# A nanobody against molybdopterin converting factor, subunit 2

The target is subunit 2 of the molybdopterin converting factor from Cutibacterium, or possibly one domain of it.

Target sequence: MQIHTEITSSPLNLTAIRQWVGDPAAGAVVTFEGVVRDHDHGVGVTGITYSAHPSATDTLARVVAHFAECEGIRAIAVEHRVGQLIVGDVALALAVAGEHRREAFTCAMEIIDAVKAEVPIWKQQFLLEGGYEWGGLP

The binder is a 118-residue nanobody, numbered sequentially rather than by an antibody scheme.

Starting sequence: EVQLVESGGGLVQPGGSLRLSCTASGMTSGNNWLGWYRQAPGNQRELAATISSLGYIYYADSVKGRFTISRDKNTVYLQMNSLKPEDTAVYYCHLFIFRGGESAEEYWGQGTQVTVSS

Here is the predicted structure of the unmutated complex.
């Protein structure tokens, strides 16, 4: 199984991520984008800063490596953007190439959940009222 | 509230060893990283080593193979072997609490001086 992980301050290249997982034996490719929204809980949001703990790159690689044993998965690519993002920017991009759709979707969902829970990357949202909050709005 | 109590600094000769400890109290629940930053005079504070409540460990390249971090609940230990003059710095215990991307908190100890004389 081929695995690629990266944390970058540059815009994510979704086409490149999708192509990277390409495999002639893969009958299914699942992609996911985590996109900055224009609101949270009814409050307008103008931007988000994503920050990463210094260990985040190594942690991301180790978290995703746990999925190397998934049966029927050929390749996994996960990239997370950090720094200042605006509405519509992609913060997280994932692609999973599987032999069949069920394992590809299952693996993709589990990876997203694990990354959110275990990789120390967090957000700070800038509100229309001129304040900010650690993480997401409640 | 959250308190970090550090010990173990001092003066050693090059090639010597020291063991630092730090105990965190008053913590709330959440995944967390407990470890050590260091700051030499005139330099920026840098992460030397840290260990998560889930067992993930990180070392800076400058200390790999010489420093060993370990953890027992809310106490972290840094075994520093083969010390070099460039390891001379104030070592700060650092607690980072992470709640699944929703929030992060960090806390700092007062620092303990490590001096490696040449």
């Amino acid at each position: 199984m081929q695995i690629h992980t990266e944390i970058t301050s540059s815009p994510l290249n979704l086409t490149a991520i999708r192509q990277w997982v390409g495999d002639p034996a893969a009958g299914a490719v699942v992609t996911f984008e985590g996109v900055v929204r224009d609101h949270d809980h009814g409050v307008g949001v103008t931007g988000i800063t994503y920050s990463a703990h210094p260990s985040a790159t190594d942690t991301l690689a180790r978290v995703v490596a746990h999925f190397a044993e998934c049966e029927g998965i050929r390749a996994i690519a996960v990239e997370h953007r950090v720094g200042q993002l605006i509405v519509g920017d992609v913060a997280l991009a994932l692609a999973v190439a599987g032999e069949h759709r069920r394992e590809a979707f299952t693996c993709a969902m589990e990876i997203i959940d694990a990354v959110k829970a275990e990789v120390p990357i967090w957000k700070q949202q800038f509100l229309l009222e001129g304040g900010y909050e650690w993480g997401g709005l409640p | 509230e959250v308190q970090l109590v550090e010990s173990g600094g001092g003066l050693v000769q090059p090639g010597g060893s020291l063991r630092l400890s730090c105990t965190a109290s008053g913590m709330t629940s959440g995944n967390n990283w407990l470890g050590w930053y260091r700051q030499a005079p005139g330099n920026q504070r840098e992460l030397a080593a840290t260990i998560s409540s889930l067992g993930y460990i990180y070392y800076a390249d400058s200390v790999k193979g010489r420093f060993t971090i370990s953890r027992d609940k809310n106490t972290v230990y840094l075994q520093m072997n083969s010390l070099k003059p460039e390891d001379t710095a104030v070592y700060y215990c650092h607690l980072f609490i992470f709640r699944g991307g929703e929030s992060a908190e960090e806390y700092w100890g007062q620092g303990t001086q490590v001096t490696v004389s040449s």

The site spans two neighbouring stretches of the target. One runs from His53 and Pro54 into a helix bearing Ser55, Asp58, Thr59, Arg62 and Val63. The other leaves a helix at Lys116 to Glu118 and passes through Val119 and Pro120 into the strand of Ile121 to Lys123.

All structures and outcomes here are computed, not measured by experiment. Each trial mutates the best design so far, the incumbent.

## Trial 1: Tyr58Thr + Phe98Tyr + Gly101Asp

The binder's Tyr58, in CDR2, rests on target Ser55. In CDR3, Phe98 lies along target Ala117 to Ile121, and Gly101 only grazes the region around Lys116. Predicted affinity after these mutations stands above that of the starting design, and all three carry forward.

Thr58 adds a hydrogen bond to target Asp58, and Tyr98 hydrogen-bonds to the target backbone. Asp101 forms a salt bridge with Lys116 and pairs backbones with Lys123. Any of these could contribute.

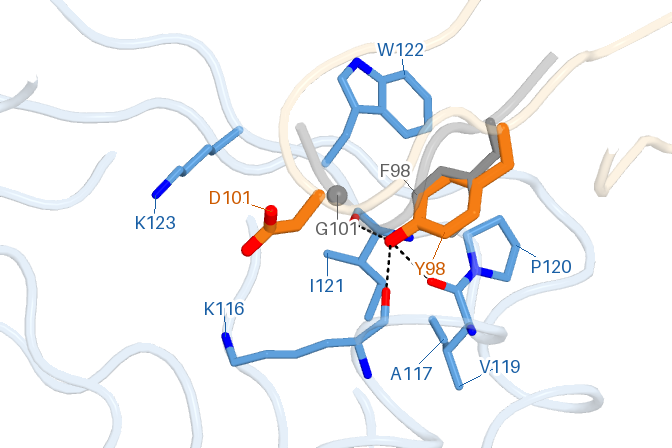
Phe98Tyr and Gly101Asp beside target Lys116 and Val119 to Lys123, with old side chains gray, new ones orange and target residues blue. Dashes in these pictures mark polar contacts in a single prediction; the description keeps to bonds found in a majority of the models.

## Trial 2: Tyr56Phe + Tyr98Arg

The binder's Tyr56, in CDR2, packs against target Thr59, Arg62 and Val63 and hydrogen-bonds to Glu118, while Tyr98 covers Ala117, Val119 and Pro120. With both mutations in place, the model appears to underperform the incumbent badly.

No reliable pose emerges. Losing the hydroxyl at 56 could be responsible, as could placing a charge on a largely nonpolar patch.

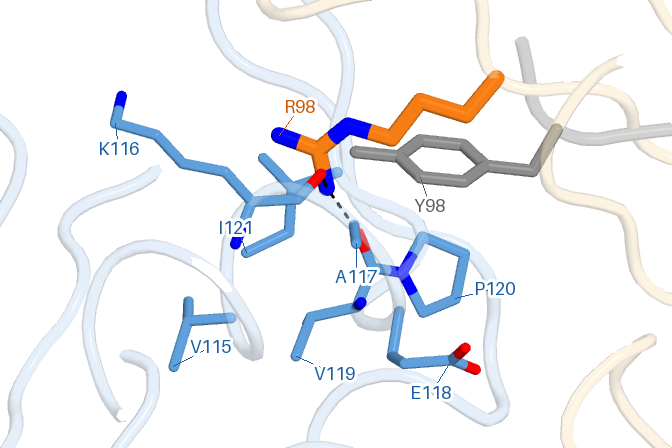
Tyr98Arg with target Val115 to Ile121.

## Trial 3: Phe96His + Asp101Tyr + Ser103Phe

In CDR3, Phe96 sits against target His53, Pro120 and Trp122, Asp101 pairs with Lys116, and Ser103 brushes Trp122. If these mutations are made, binding is predicted to be poorer.

His96 loses Pro120, and Phe103 finds no stable partner. Tyr101 reaches Tyr50 and His80 but gives up the salt bridge, so the new contacts apparently fail to cover the losses.

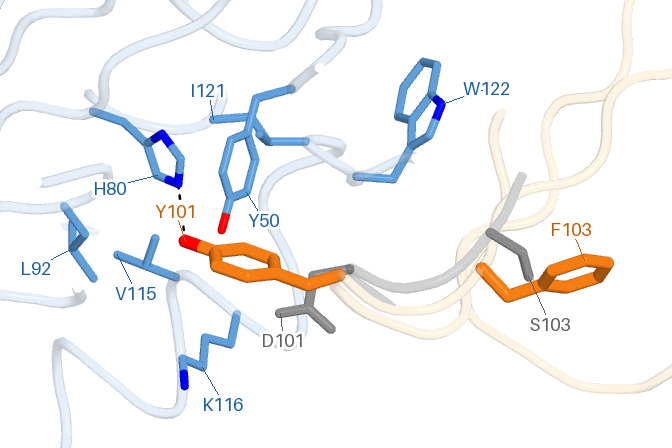
Asp101Tyr and Ser103Phe with target Tyr50, His80, Lys116, Ile121 and Trp122.

## Trial 4: Thr58Ser + Tyr98Asp

The binder's Thr58 touches target Ser55 and Asp58, and Tyr98 lies over Val119 and Pro120. Were the binder to take on this pair, the expected result would be a large loss of binding.

The complex cannot be placed with confidence. A carboxylate replacing a ring near target Glu118 is the likelier culprit, though it is not tested alone.

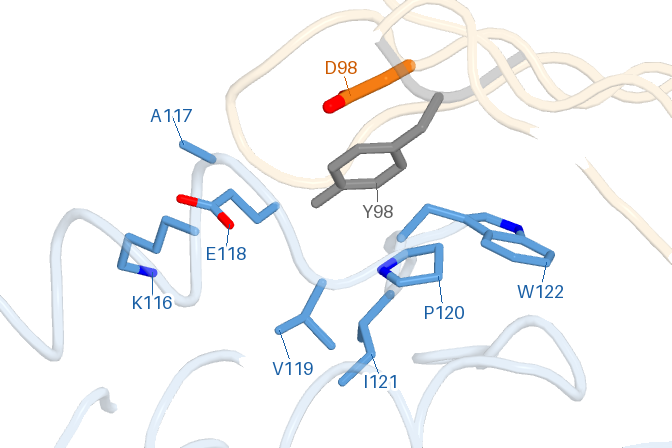
Tyr98Asp with target Lys116 to Trp122.

## Trial 5: Tyr56Gly + Ile57Ser + Tyr98Ile

Tyr56 leans on the target helix, Ile57 hydrogen-bonds through its backbone to target Arg62, and Tyr98 covers the Pro120 stretch. Relative to the incumbent, these mutations make the predicted interaction much weaker.

There is no dependable pose to inspect. Removing two aromatic rings at once probably strips away too much packing.

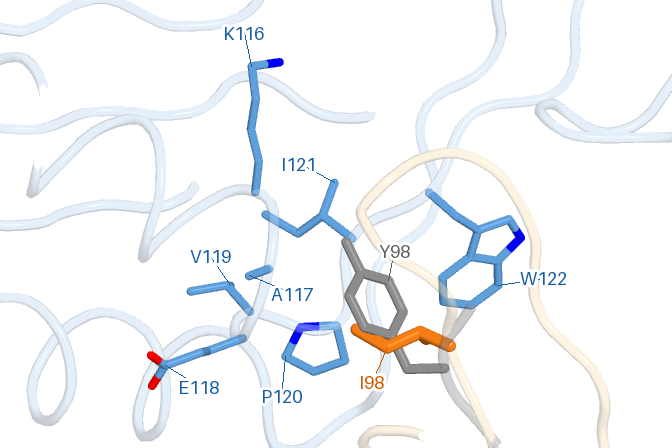
Tyr98Ile with target Lys116 to Trp122.

## Trial 6: Ile57Thr + Thr58Tyr + Asp101Gly

These binder positions contact target Arg62, Ser55 with Asp58, and Lys116 with Lys123, respectively. The binder bearing the three mutations underperforms the incumbent in the prediction.

Its pose is uncertain. Two mutations restore starting residues, which suggests that Thr58 or Asp101 is useful, but Ile57Thr clouds the comparison.

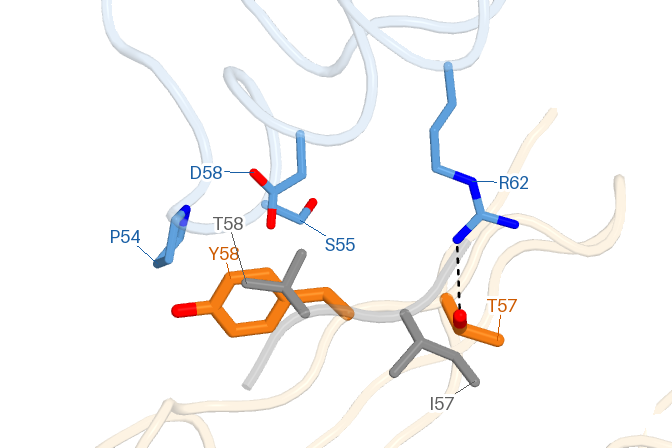
Thr58Tyr and Ile57Thr with target Pro54, Ser55, Asp58 and Arg62.

## Trial 7: Thr50Gln + Phe96Val + Asp101Ile

The binder's Thr50 and Phe96 both touch target His53, Phe96 also meets Pro120 and Trp122, and Asp101 engages Lys116. Computed affinity after these mutations stands far below that of the incumbent.

No convincing complex results. The missing ring, the missing charge and the longer side chain at 50 are all plausible causes.

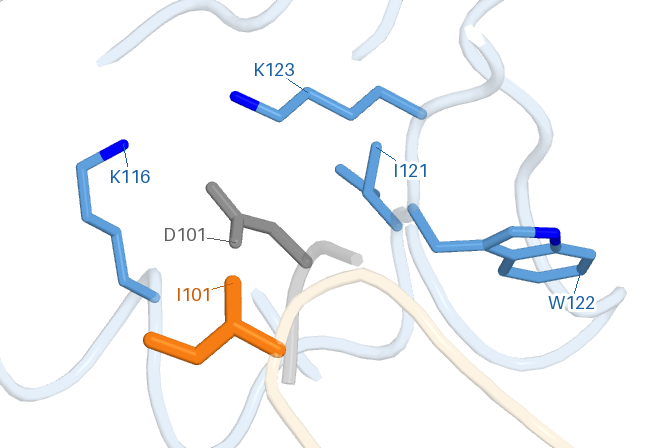
Asp101Ile, laid onto the earlier design's pose, with target Lys116 and Ile121 to Lys123.

## Trial 8: Thr50Ser

Thr50, in CDR2, rests against target His53. With serine in its place, the modelled binder appears to underperform the incumbent.

Ser50 hardly reaches His53, and the hydrogen bond from binder Thr58 to target Asp58 disappears. The threonine methyl probably fills a small gap and helps seat this side of the interface.

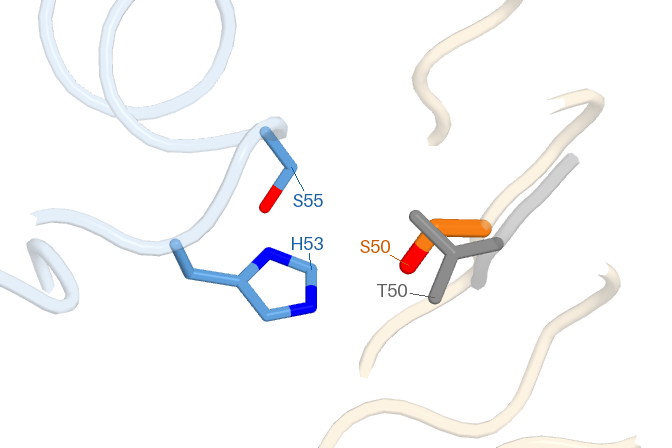
Thr50Ser with target His53 and Ser55.

## Trial 9: Leu54Arg

The binder's Leu54, in CDR2, just skims target Glu118. If it becomes arginine, predicted binding is likely to be comparable, so the incumbent stays.

Arg54 does form a salt bridge with Glu118. At the interface rim, such a pair may only repay the cost of shedding water and ordering a long side chain.

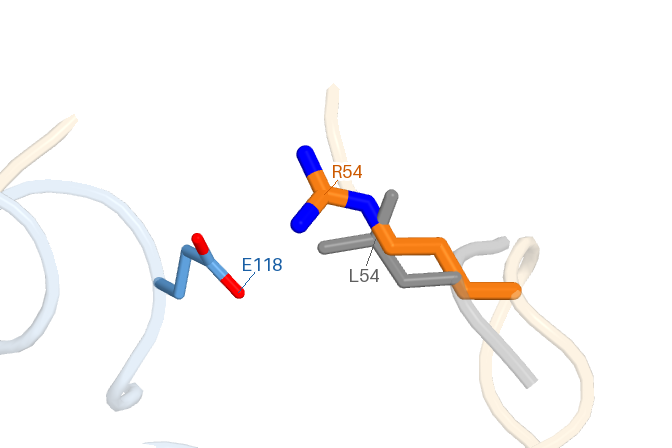
Leu54Arg with target Glu118.

## Trial 10: Tyr56Phe + Tyr98Leu

Tyr56 donates its hydrogen bond to target Glu118, and Tyr98 both packs and hydrogen-bonds along Lys116 to Ile121. Were the binder to take on these mutations, the predicted result would be a severe loss of binding.

Again the pose is unresolved. Leucine keeps position 98 nonpolar, so its shape may be unsuitable, or the hydroxyl at 56 may be needed.

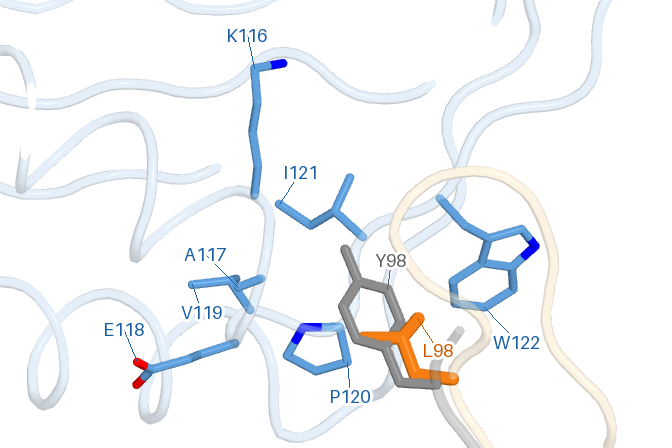
Tyr98Leu with target Lys116 to Trp122.

## Trial 11: Tyr98Phe

The binder's Tyr98 hydrogen-bonds to the backbone of target Lys116, Val119 and Ile121. Relative to the incumbent, removing its hydroxyl makes the computed interaction neither stronger nor weaker, and tyrosine stays.

Phe98 loses those bonds but packs along Ala117 to Ile121. The ring thus seems to be what counts, and the gain in trial 1 probably comes from positions 58 or 101.

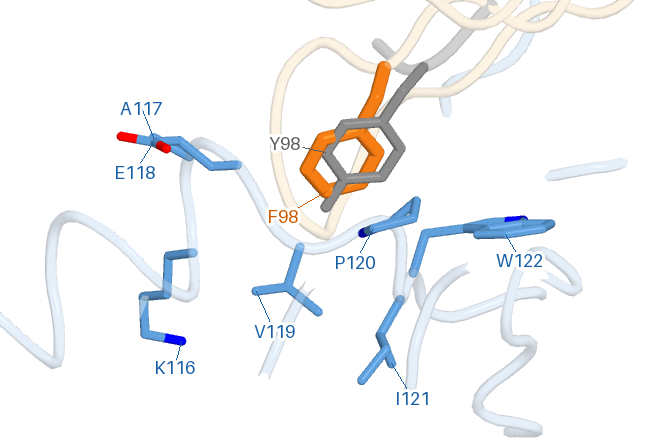
Tyr98Phe with target Lys116 to Trp122.

## Trial 12: Trp33Phe + Tyr98Phe

Trp33, in CDR1, touches target His53 and Pro120 and hydrogen-bonds to Ser55, while Tyr98 retains its bonds to the target backbone. The binder bearing both mutations is predicted to outperform the incumbent, and replaces it.

Phe33 nestles against Ser55, Thr59 and Pro120, and Phe98 covers Glu118 to Pro120. Since Tyr98Phe alone is neutral, the gain likely stems from position 33, where a smaller ring may fit better between helix and proline.

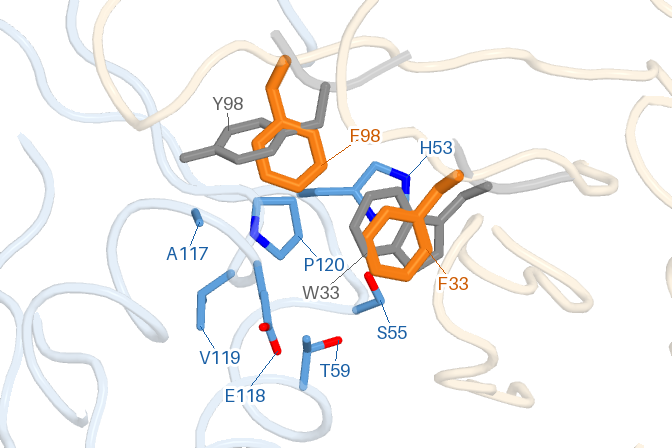
Trp33Phe and Tyr98Phe with target His53, Ser55, Thr59 and Ala117 to Pro120.

## Trial 13: Phe96Trp

The binder's Phe96 lies among target His53, Pro120 and Trp122. Predicted affinity after Phe96Trp stands far below that of the incumbent.

Trp96 loses Pro120, as His96 did. Binder Phe33 also leaves Ser55, and Glu106 leaves Leu137, suggesting that the larger ring disturbs the surrounding fit.

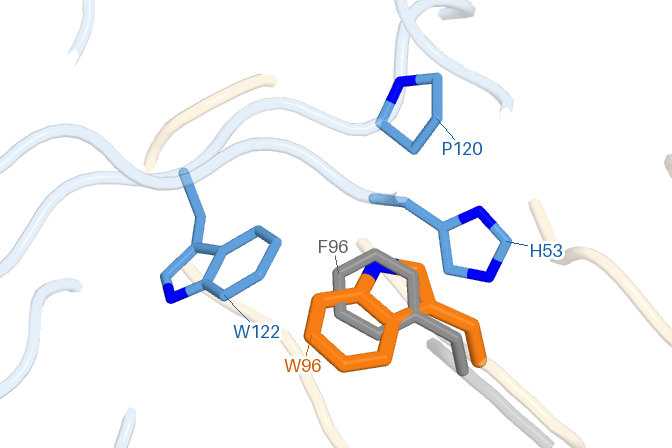
Phe96Trp with target His53, Pro120 and Trp122.

## Trial 14: Phe33Tyr + Thr58Ile

Both binder residues touch target Ser55, and Phe33 also meets Thr59 and Pro120. With these mutations in place, the model appears to fall well short of the incumbent.

No trustworthy pose is found. A hydroxyl may be hard to accommodate at 33, and isoleucine cannot hydrogen-bond to target Asp58, but the two effects cannot be separated.

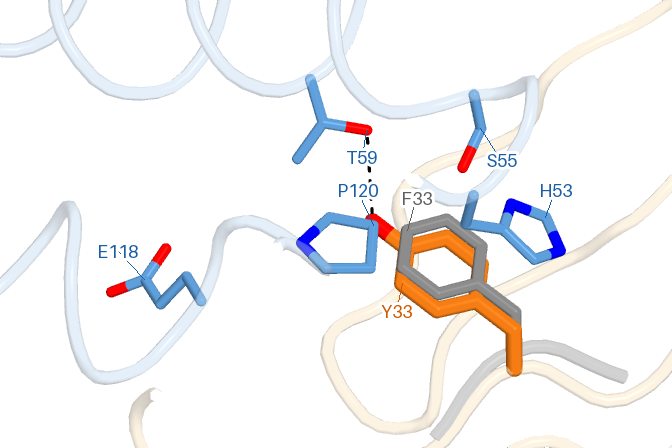
Phe33Tyr with target His53, Ser55, Thr59, Glu118 and Pro120.

## Trial 15: Tyr56Ala

The binder's Tyr56 spans target Thr59, Arg62, Val63 and Glu118, hydrogen-bonding to the last. If it is cut back to alanine, binding is expected to be far poorer.

This mutation alone leaves the pose undefined. Tyr56 therefore looks like an anchor linking the two stretches of the site, although the shares of ring and hydroxyl remain unknown.

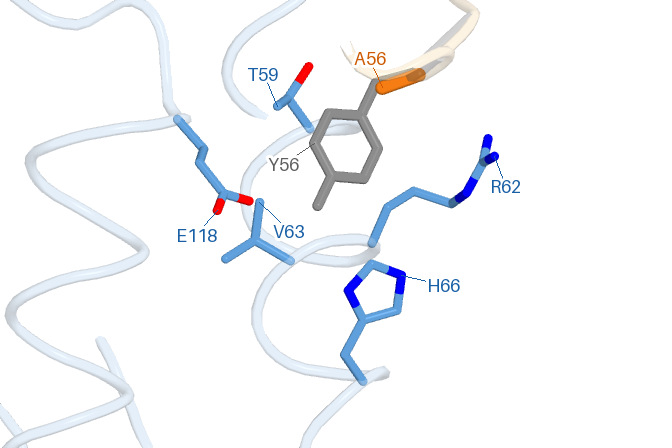
Tyr56Ala, laid onto the earlier design's pose, with target Thr59, Arg62, Val63, His66 and Glu118.

## Trial 16: Glu106Trp

Glu106, in CDR3, touches target Leu137. Were the binder to take on tryptophan here, the predicted result would be an improvement in binding, and the mutation is kept.

Trp106 packs against Trp122, Leu137 and Pro138. A broad indole presumably suits this hydrophobic patch better than a carboxylate does.

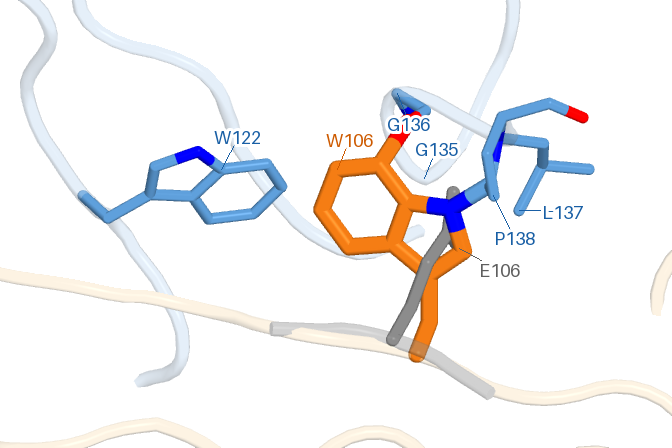
Glu106Trp with target Trp122 and Gly135 to Pro138.

## The resulting design

The best design carries Trp33Phe + Tyr58Thr + Gly101Asp + Glu106Trp, with position 98 back at phenylalanine. It is predicted to bind far better than the start, with a confidently modelled interface.

Final sequence: EVQLVESGGGLVQPGGSLRLSCTASGMTSGNNFLGWYRQAPGNQRELAATISSLGYITYADSVKGRFTISRDKNTVYLQMNSLKPEDTAVYYCHLFIFRGDESAEWYWGQGTQVTVSS

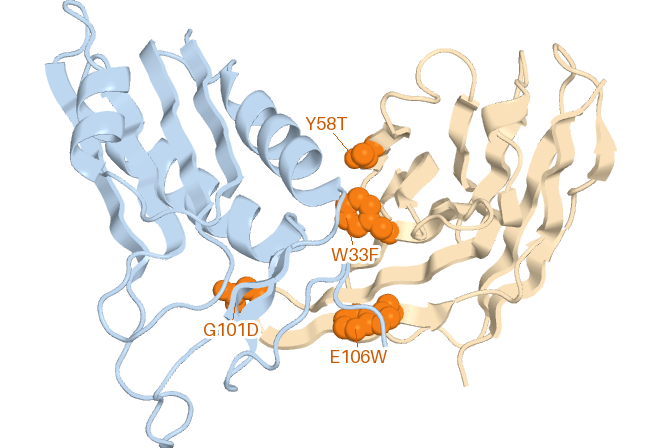
The final complex, with the target pale blue, the binder pale orange and side chains that differ from the start as orange spheres.

## What this target wants

The predictions favor well-fitted aromatic rings around target Pro120: phenylalanine at binder positions 33 and 96, and phenylalanine or tyrosine at 98. They also favor Tyr56 between the target helix and Glu118, Thr50 against His53, and Trp106 over Trp122, Leu137 and Pro138. Thr58 facing target Asp58 and Asp101 facing Lys116 look helpful, though neither is tested alone.

The models argue against enlarging 96 or trimming 50 or 56. Charged or aliphatic residues at 98 appear only in variants with much weaker predicted binding, always alongside other mutations. Extra polar contacts, such as those of Arg54 or the Tyr98 hydroxyl, bring no predicted gain by themselves.